# Sequence Changes in a Minibinder Against a Bursaphelenchus Glutaredoxin Domain

The target is a glutaredoxin domain-containing protein from Bursaphelenchus.

Target sequence: MGNVVNKDVDTPAVLKDVNDYPVVMYTRPSCGYCKLAKEILLEENVLYREKDLNLHKTMHPEDGMKYINGLIYHTRVTTVPQIFICGEFIGGFTELKKLREEGKLWSTIAKCKDQYDRKPVVDVP

Starting minibinder sequence: GSEDAYFTENMVSQYDKVKTLAQVLDLASDISNELSEEEYEEFEAQLRAAESLRELKRVIAKQMLKIRRAR

Predicted complex (target, then binder):
């Protein structure tokens, strides 16, 4: 997709969101492959944060399109689901299924799990 | 062949109102619901290879043509 859209993108907001939780999945309503991807994560007991793009547009009518364009600009993918693990785009349903089949899903998540589970608690006396 | 290219370009004009990547994503998502897993993987790869909005529309039009012919 090269320079398909190079204006009115908010990729920094996307990067903030995908780095805020170990597993983040972008979805739409009535998305069959999103449902299948969610089933994989649930079967593997993987917690994830869902980002519904339609809800995002509705809740952010002035900036929602910039956010979605920023996501696509970053990932170069125009389908859903779009899945991030440890802030890194791993792909959609096909790639998640492959990670599971290869036994690599949890090892991929493990790259950042200590960062989220063991982040320094500021013990201010 | 060249007949498929002609039909594809004719169908691309039906997407003249699609101006943004977000609109492409919405359209591609709806189409994906009609695809088998193998068709979805191929469609996604083709969308990823596209380098412009027009190329994205061509991939979509081509996929819609395949769906119509399968009926």
């Amino acid at each position: 997709m090269g320079n398909v859209v190079n204006k009115d993108v908010d990729t920094p907001a996307v990067l903030k969101d995908v780095n805020d939780y170990p597993v983040v999945m972008y979805t739409r309503p009535s998305c069959g492959y999103c449902k299948l991807a969610k089933e994989i994560l649930l079967e593997e007991n993987v917690l994830y944060r869902e980002k519904d793009l339609n809800l995002h547009k509705t809740m952010h009518p002035e900036d929602g399109m910039k956010y979605i364009n920023g996501l696509i600009y970053h990932t170069r993918v125009t389908t859903v689901p779009q899945i991030f693990i440890c802030g890194e785009f791993i792909g959609g349903f096909t790639e998640l299924k492959k990670l599971r089949e290869e036994g690599k899903l949890w090892s991929t998540i493990a790259k950042c799990k200590d960062q989220y589970d063991r982040k320094p608690v500021v013990d201010v006396p | 062949g060249s007949e498929d290219a002609y039909f594809t370009e004719n169908m691309v004009s039906q997407y003249d109102k699609v101006k943004t990547l977000a609109q492409v994503l919405d359209l591609a998502s709806d189409i994906s619901n009609e695809l088998s897993e193998e068709e979805y993987e191929e469609f996604e790869a083709q969308l990823r290879a596209a380098e412009s909005l027009r190329e994205l529309k061509r991939v979509i039009a081509k996929q819609m043509l395949k769906i119509r012919r399968a009926r």

All structures and outcomes below are computational predictions of binding; none was measured in an assay.

## 1. Edits at Asn33 and Arg48

The first mutant carried phenylalanine in place of Asn33 and tryptophan in place of Arg48. It was a much poorer predicted binder than the starting design, which remained the incumbent. In the incumbent, the side chain of Asn33, on helix 2, hydrogen-bonded to the backbone of the target's Ser30 and Gly32, while Arg48, on helix 3, formed a salt bridge with the target's Glu95. The mutant could not be placed with confidence, so its new contacts are unknown. Both edits exchanged a polar side chain for a bulky aromatic one, which probably cost those polar contacts, but their separate effects cannot be told apart.

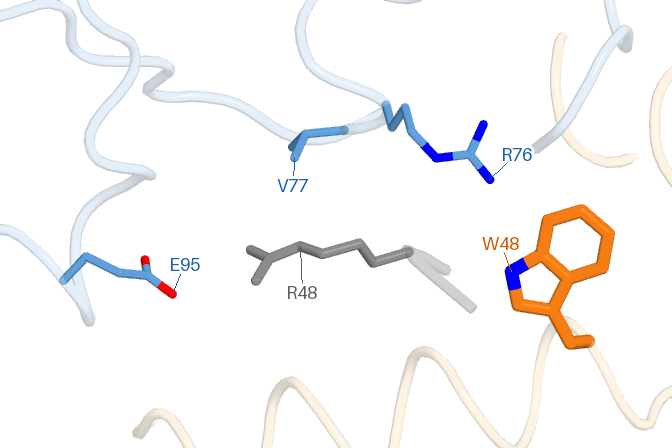
Close-up of tryptophan (orange) in place of Arg48 (gray), laid onto the earlier design's pose, with the target's Arg76, Val77 and Glu95 in blue. The close-ups each come from a single predicted structure, whose polar contacts are dashed; the discussion ignores those that don't recur across predictions.

## 2. Edits at Thr20, Leu21 and Glu37

Next came isoleucine in place of Thr20, glutamate in place of Leu21 and isoleucine in place of Glu37. The modelled interaction got weaker, and the incumbent was kept. Leu21, on helix 2, had rested against the target's Val4, Val5 and Ile72; glutamate touched Ile72 and Thr78 instead. Thr20 lost its contact with Met65. On helix 3, isoleucine at 37 kept the backbone hydrogen bond to the target's Tyr33 and sat against Tyr33 and Phe93, but the salt bridge with Lys97 was gone. The whole pose also shifted. A likely contributor is the charge placed at 21, beside greasy target residues, though three edits were made together.

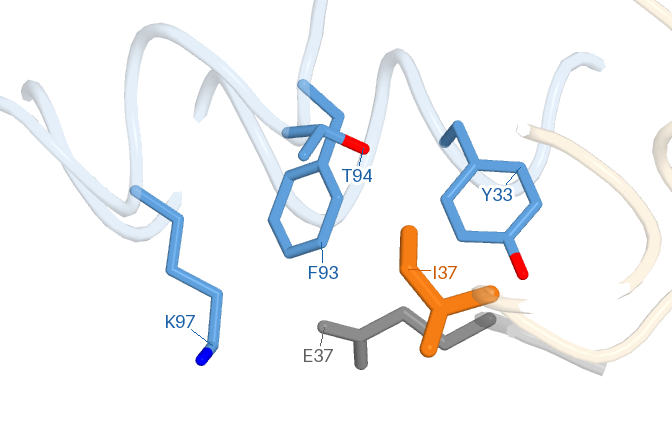
Close-up of isoleucine in place of Glu37, with the target's Tyr33, Phe93, Thr94 and Lys97.

## 3. Edits at Tyr40 and Glu51

This mutant had tryptophan in place of Tyr40 and isoleucine in place of Glu51. The calculation strongly disfavored it, and the starting design stayed the incumbent. Tyr40, on helix 3, lay against the target's Tyr33, and its side chain hydrogen-bonded to the backbone of Val80. Glu51, in a loop, made only marginal contact with Met1 and Val4. No reliable pose emerged for the mutant. Tryptophan is larger than tyrosine and may not have fitted the space at position 40, but the loop edit could also have contributed.

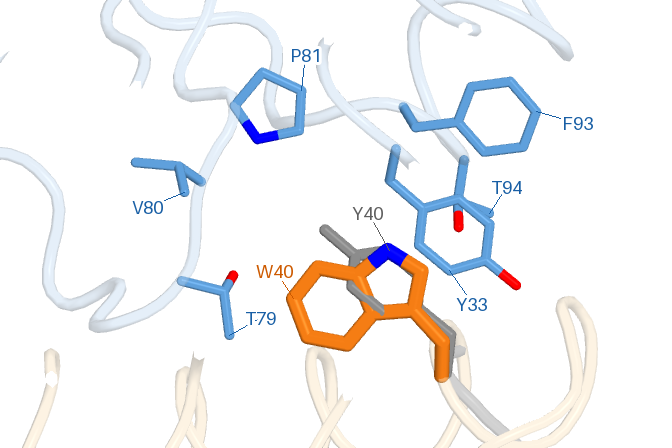
Close-up of tryptophan in place of Tyr40, laid onto the earlier design's pose, with the target's Tyr33, Thr79, Val80, Pro81, Phe93 and Thr94.

## 4. Edits at Asp26 and Tyr40

Glutamate in place of Asp26 was combined with phenylalanine in place of Tyr40. The pair came out ahead in the prediction and became the new incumbent. On helix 2, Asp26 had paired with both Arg28 and Lys57 of the target; Glu26 kept the salt bridge with Lys57 and only packed against Arg28. Phe40 still stacked its bulk against Tyr33 but gave up the hydrogen bond to Val80. Ser29 also lost its contacts with Arg28. Phenylalanine retains the aromatic ring without a polar hydroxyl to accommodate, which may have helped, although the gain cannot be assigned to either edit.

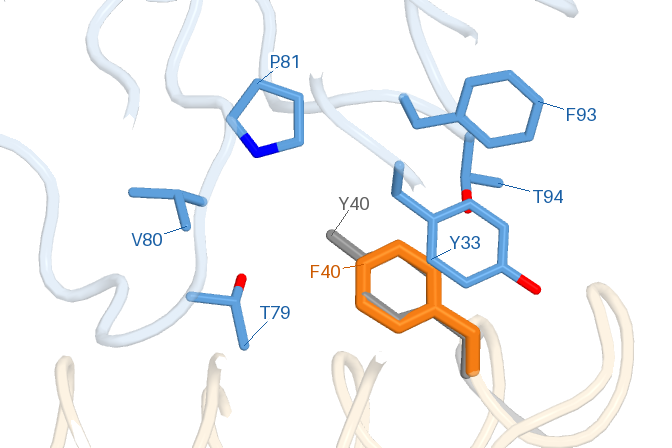
Close-up of phenylalanine in place of Tyr40, with the target's Tyr33, Thr79, Val80, Pro81, Phe93 and Thr94.

## 5. Edits at Gln23 and Ser29

The next mutant placed aspartate at Gln23 and asparagine at Ser29, both on helix 2. Its predicted binding was essentially unchanged, so the edits were tolerated but not carried forward. Residue 23 made no steady target contact in either form. Ser29 had only grazed the target's Arg28, Cys31 and Val80, whereas Asn29 packed against all three and its side chain hydrogen-bonded to the backbone of Ser30. The longer polar side chain plausibly explains the added contacts, but not why they brought no overall gain.

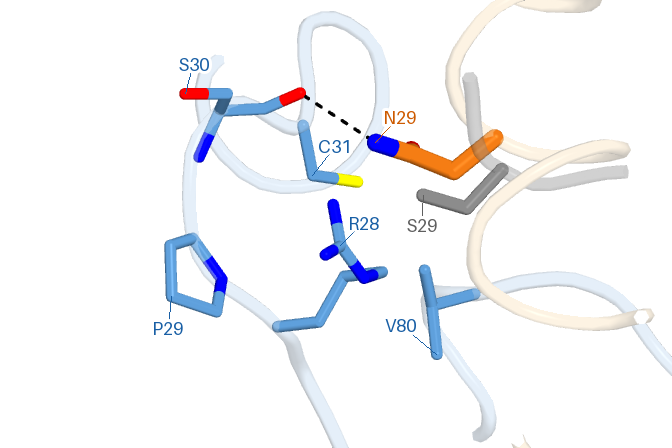
Close-up of asparagine in place of Ser29, with the target's Arg28, Pro29, Ser30, Cys31 and Val80.

## 6. Edits at Ser29 and Glu41

Asparagine in place of Ser29 was tried again, now with alanine in place of Glu41 on helix 3. The combination was predicted to be highly damaging, and the incumbent stood. Asn29 again reached the backbone of the target's Ser30 and packed against Cys31 and Val80, and Ala41 kept the contact with Thr94 that Glu41 had made. Elsewhere, Ala22 lost its contact with Ile68 and Asp30 its salt bridge with Arg28. The contacts at the edited positions do not explain so large a drop.

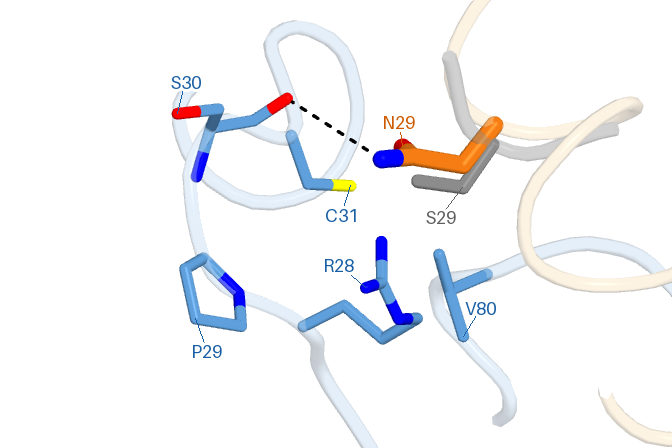
Close-up of asparagine in place of Ser29 in the mutant that also carried alanine at 41, with the target's Arg28, Pro29, Ser30, Cys31 and Val80.

## 7. Edits at Tyr15 and Ser29

Here phenylalanine replaced Tyr15 on helix 1, and asparagine replaced Ser29. The mutant fell far behind the incumbent in the prediction and was set aside. Position 15 had no steady target contact before or after the edit. Asn29 made the same hydrogen bond to the backbone of Ser30 and packed against Cys31 and Val80, yet Glu26 lost its salt bridge with the target's Lys57, and Asp30 lost its own with Arg28. Losing these charge pairs may account for part of the decline; which edit caused it is unclear.

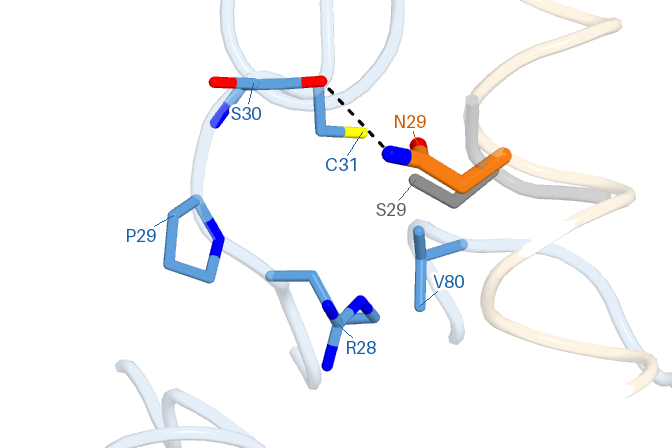
Close-up of asparagine in place of Ser29 in the mutant that also carried phenylalanine at 15, with the target's Arg28, Pro29, Ser30, Cys31 and Val80.

## 8. Edits at Leu21, Glu26 and Glu37

Three edits were combined: valine in place of Leu21, asparagine in place of Glu26 and isoleucine in place of Glu37. The modelled interaction became much weaker, leaving the incumbent in place. In that design Leu21 covered the target's Ile72, Glu26 paired with Lys57, and Glu37 bridged to Lys97 while also touching Tyr33 and Phe93. The mutant's pose was too uncertain to show what replaced these contacts. Two acidic side chains facing basic target residues had been neutralized, a probable though not isolated cause.

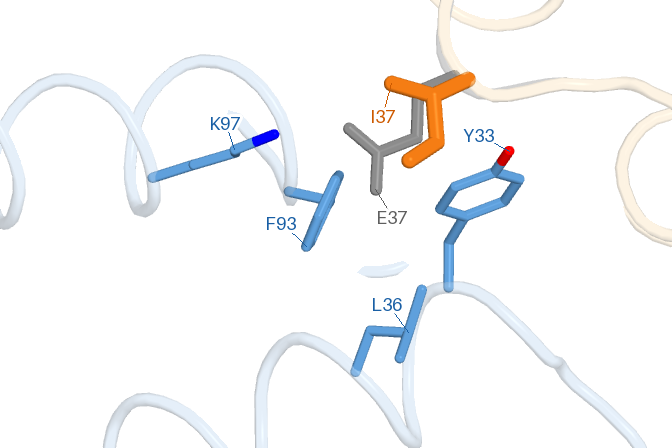
Close-up of isoleucine in place of Glu37, laid onto the earlier design's pose, with the target's Tyr33, Leu36, Phe93 and Lys97.

## 9. Edits at Lys17, Glu26 and Ser29

This mutant carried arginine in place of Lys17, aspartate in place of Glu26 and asparagine in place of Ser29. It was a better predicted binder and replaced the incumbent. Residue 17, on helix 1, had no steady target contact in either form. Asp26 gave up the salt bridge with Lys57 for one with Arg28, while Asn29 packed against Arg28, Cys31 and Val80 and hydrogen-bonded to the backbone of Ser30. Asp30 lost its salt bridge with Arg28. Asparagine at 29 had brought no gain in earlier combinations, so its new contacts alone do not explain the improvement; the pairing with Asp26 may matter.

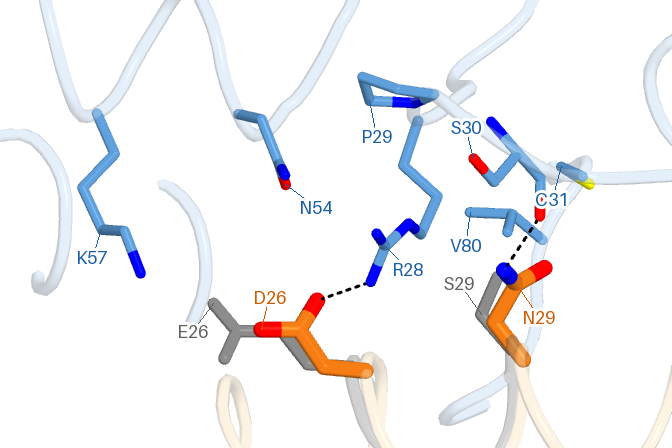
Close-up of asparagine in place of Ser29 and aspartate in place of Glu26, with the target's Arg28, Pro29, Ser30, Cys31, Asn54, Lys57 and Val80.

## 10. Edits at Ala28 and Glu37

Glutamate in place of Ala28 and methionine in place of Glu37 were tested together. The calculation disfavored them heavily, and the incumbent was retained. Ala28, on helix 2, only skimmed the target's Thr78 and Thr79. Glu37 held its salt bridge with Lys97 and packed against Tyr33 and Phe93. No dependable pose was obtained for the mutant. Methionine can offer greasy contact but no charge for Lys97, a plausible loss, while the larger, charged residue at 28 may have added to the damage.

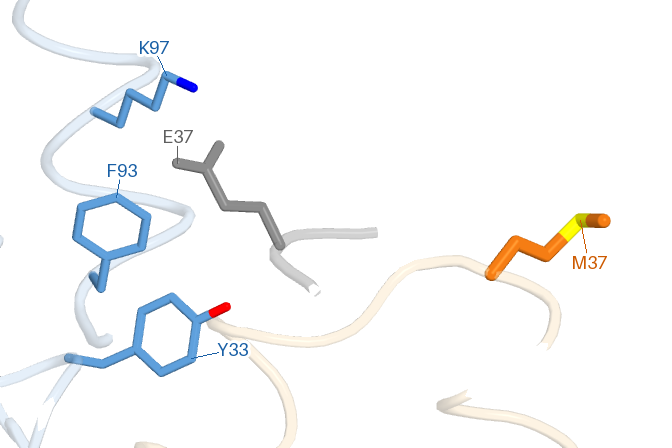
Close-up of methionine in place of Glu37, laid onto the earlier design's pose, with the target's Tyr33, Phe93 and Lys97.

## 11. Edits at Phe40 and Leu56

Isoleucine in place of Phe40 accompanied histidine in place of Leu56. This was a far poorer predicted binder than the incumbent, which stayed. Phe40 had packed against the target's Tyr33 and Thr79; isoleucine kept only Tyr33. At 56, on helix 4, histidine still touched Thr78 as leucine had. Glu44 also lost its hydrogen bond to Thr94. The loss of the aromatic ring at 40 probably weakened the packing there, though histidine's polarity at 56 may also have counted.

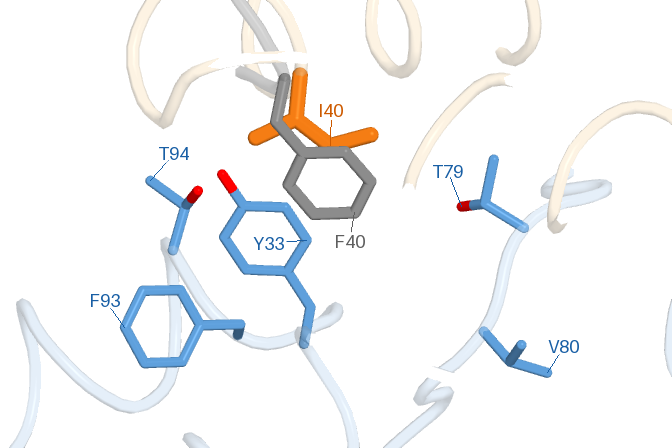
Close-up of isoleucine in place of Phe40, with the target's Tyr33, Thr79, Val80, Phe93 and Thr94.

## 12. Edits at Glu41 and Ile60

The edits here were alanine in place of Glu41 and leucine in place of Ile60. Together they were predicted to be advantageous, and the mutant became the incumbent. Glu41 had packed against the target's Thr94 and formed a salt bridge with Lys98; Ala41 kept the first contact and lost the second. Residue 60, on helix 4, had no steady target contact before or after. The contacts therefore show a loss but no compensating gain, and the source of the improvement remains open.

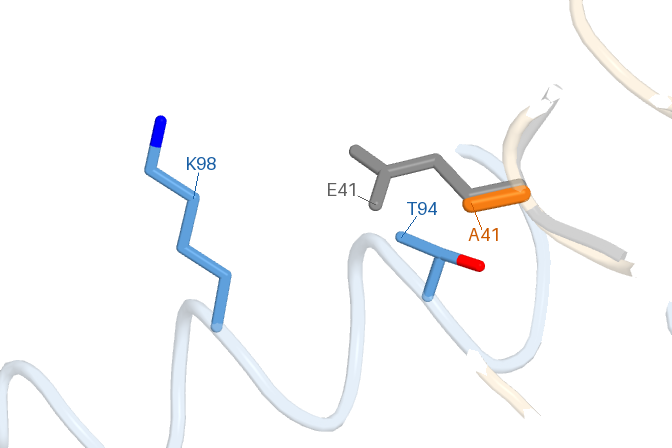
Close-up of alanine in place of Glu41, with the target's Thr94 and Lys98.

## 13. Edits at Ser32, Ala41 and Arg48

Threonine replaced both Ser32 and Ala41, and glutamate replaced Arg48. The mutant came out far behind in the prediction, so the incumbent was kept. Thr32 made only faint contact with the target's Tyr33 and Thr79. Thr41 exchanged packing against Thr94 for a hydrogen bond to it. Arg48 had packed against Val77, but Glu48 barely reached Arg76. Leu25 gained contact with Ile72, while Phe40 lost Thr79. This mixture of gains and losses does not explain the size of the drop.

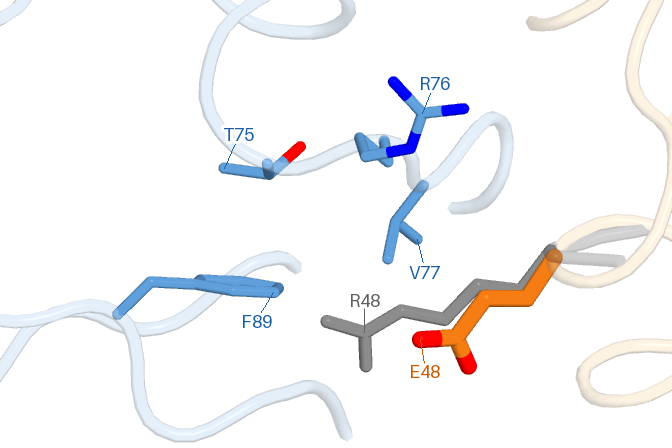
Close-up of glutamate in place of Arg48, with the target's Thr75, Arg76, Val77 and Phe89.

## 14. Edits at Phe7 and Tyr15

Isoleucine in place of Phe7 was paired with phenylalanine in place of Tyr15, both on helix 1. The modelled interaction weakened, and the pair was not adopted. Neither position steadily touched the target in either form. Away from the edits, Leu25 gained contact with Ile72, and Glu37 lost its packing against Lys97. An indirect effect through the binder's own fold is possible, but the interface contacts do not establish one.

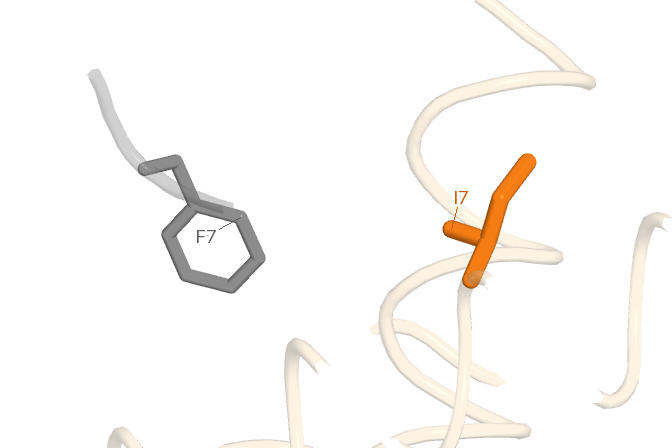
Close-up of isoleucine in place of Phe7, with the old binder laid onto the new pose and no target residue close enough to be drawn.

## 15. Edits at Asp16 and Arg48

Asparagine took the place of Asp16 on helix 1, and aspartate that of Arg48 on helix 3. The prediction was nearly level with the incumbent, which was therefore retained. Residue 16 made no steady contact with the target. Arg48 had packed against Val77, whereas Asp48 only brushed Arg76 and Val77. The limited role of this contact may explain why its loss was tolerated, and the result shows that an acidic residue at 48 is not necessarily damaging.

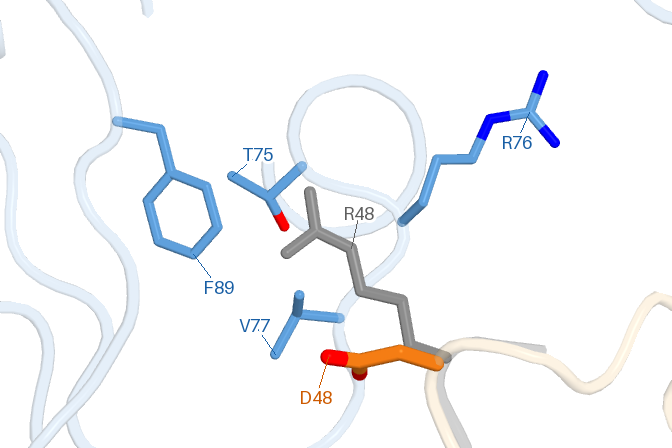
Close-up of aspartate in place of Arg48, with the target's Thr75, Arg76, Val77 and Phe89.

## 16. Edits at Asp26 and Asn29

Glycine in place of Asp26 was combined with methionine in place of Asn29. The mutant was predicted to be severely damaging, and the incumbent remained. Asp26 had supplied the salt bridge with the target's Arg28; Asn29 had packed against Arg28, Cys31 and Val80 and hydrogen-bonded to the backbone of Ser30. No trustworthy pose was found for the mutant. Glycine cannot pair with Arg28, and methionine lacks asparagine's amide, so the loss of polar contacts is a reasonable inference.

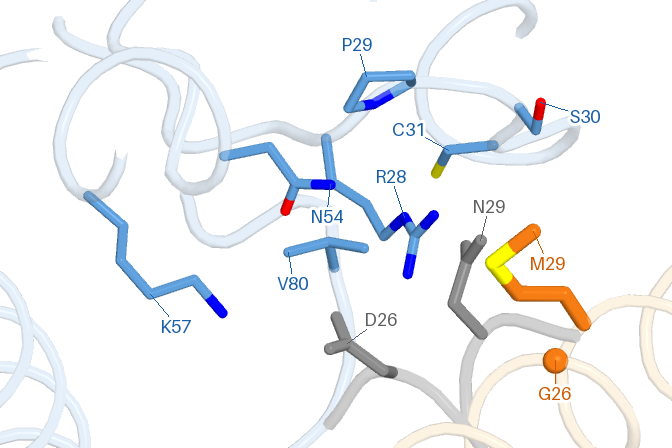
Close-up of methionine in place of Asn29 and glycine in place of Asp26, laid onto the earlier design's pose, with the target's Arg28, Pro29, Ser30, Cys31, Asn54, Lys57 and Val80.

## 17. Edits at Asn29 and Glu44

Histidine in place of Asn29 joined glutamine in place of Glu44. The calculation rated this mutant much lower than the incumbent, which was carried on. Asn29 had its packing and its hydrogen bond to the backbone of Ser30. Glu44, on helix 3, hydrogen-bonded to the target's Thr94 despite lying close to the like-charged Glu95. The mutant's pose was not confidently resolved. Histidine's bulkier ring may have suited position 29 poorly; removing the like charge at 44 did not rescue the pair.

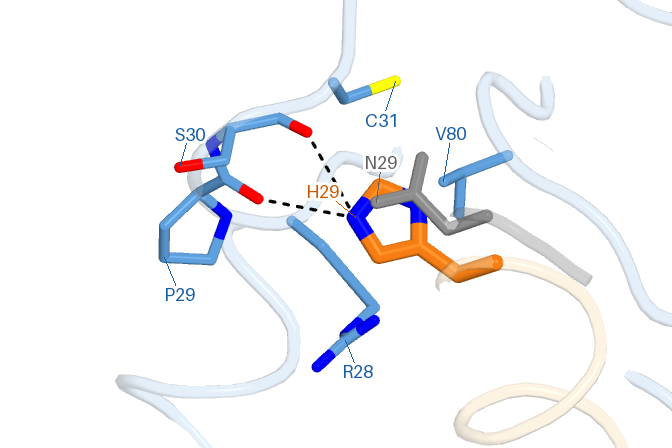
Close-up of histidine in place of Asn29, with the target's Arg28, Pro29, Ser30, Cys31 and Val80.

## 18. Edits at Leu21, Leu25 and Ser32

The last mutant had isoleucine in place of both Leu21 and Leu25, and valine in place of Ser32. It was a much poorer predicted binder, and the incumbent was left unchanged. Leu21 had packed against the target's Ile72, and Leu25 against Leu53, Thr78 and Val80; Ser32 had barely met Tyr33. The new arrangement could not be modelled with confidence. Isoleucine is as greasy as leucine and similar in size, so side-chain shape may matter here, but the three edits were not separated.

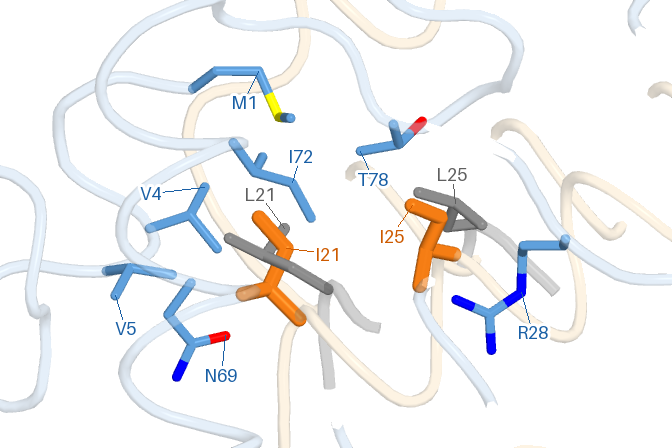
Close-up of isoleucine in place of Leu25 and Leu21, with the target's Met1, Val4, Val5, Arg28, Asn69, Ile72 and Thr78.

## The final design

The overall best was the mutant from section 12, with arginine at 17, asparagine at 29, phenylalanine at 40, alanine at 41 and leucine at 60. Position 26 had returned to its original aspartate. The design was predicted to bind far better than the starting one.

Final sequence: GSEDAYFTENMVSQYDRVKTLAQVLDLANDISNELSEEEFAEFEAQLRAAESLRELKRVLAKQMLKIRRAR

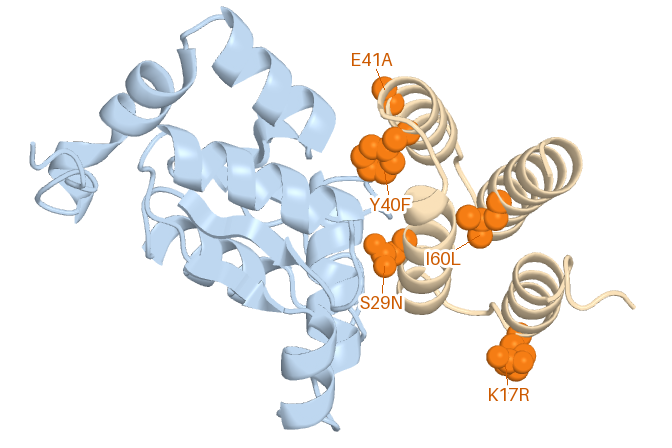
The whole final complex, with the target in pale blue, the binder in pale orange and the side chains that differ from the start as orange spheres.

## What this target wants from a binder

The predictions favor a greasy face on helix 2, with Leu21 against the target's Ile72 and Leu25 against Leu53, Thr78 and Val80. Glutamate, valine and isoleucine at 21 all appeared in losing combinations, as did isoleucine at 25.

Beside that face, an acidic residue at 26 is favored opposite Arg28 and Lys57; the asparagine and glycine mutants fared much worse. Asparagine at 29 suits the final design, where it meets the backbone of Ser30, but its benefit appeared to depend on the accompanying residues. Asn33 makes similar backbone contacts and is best kept, although it was tested only alongside another edit.

On helix 3, the predictions favor glutamate at 37, which can pair with Lys97 while packing against Tyr33 and Phe93; isoleucine and methionine there belonged to losing mutants. Position 40 appears to want an aromatic ring of moderate size: phenylalanine was in a winning pair, while tryptophan and isoleucine were not. Alanine at 41 is compatible with the best design, but it failed in another combination. Position 48 is less clear, since aspartate was tolerated, while glutamate and tryptophan appeared in much weaker mutants.

The main things to avoid are charge against the greasy patch, loss of acidic partners for the basic residues, and poorly fitting bulk at 40. Because most edits came in groups, these remain preferences of the predictions, best tested one position at a time.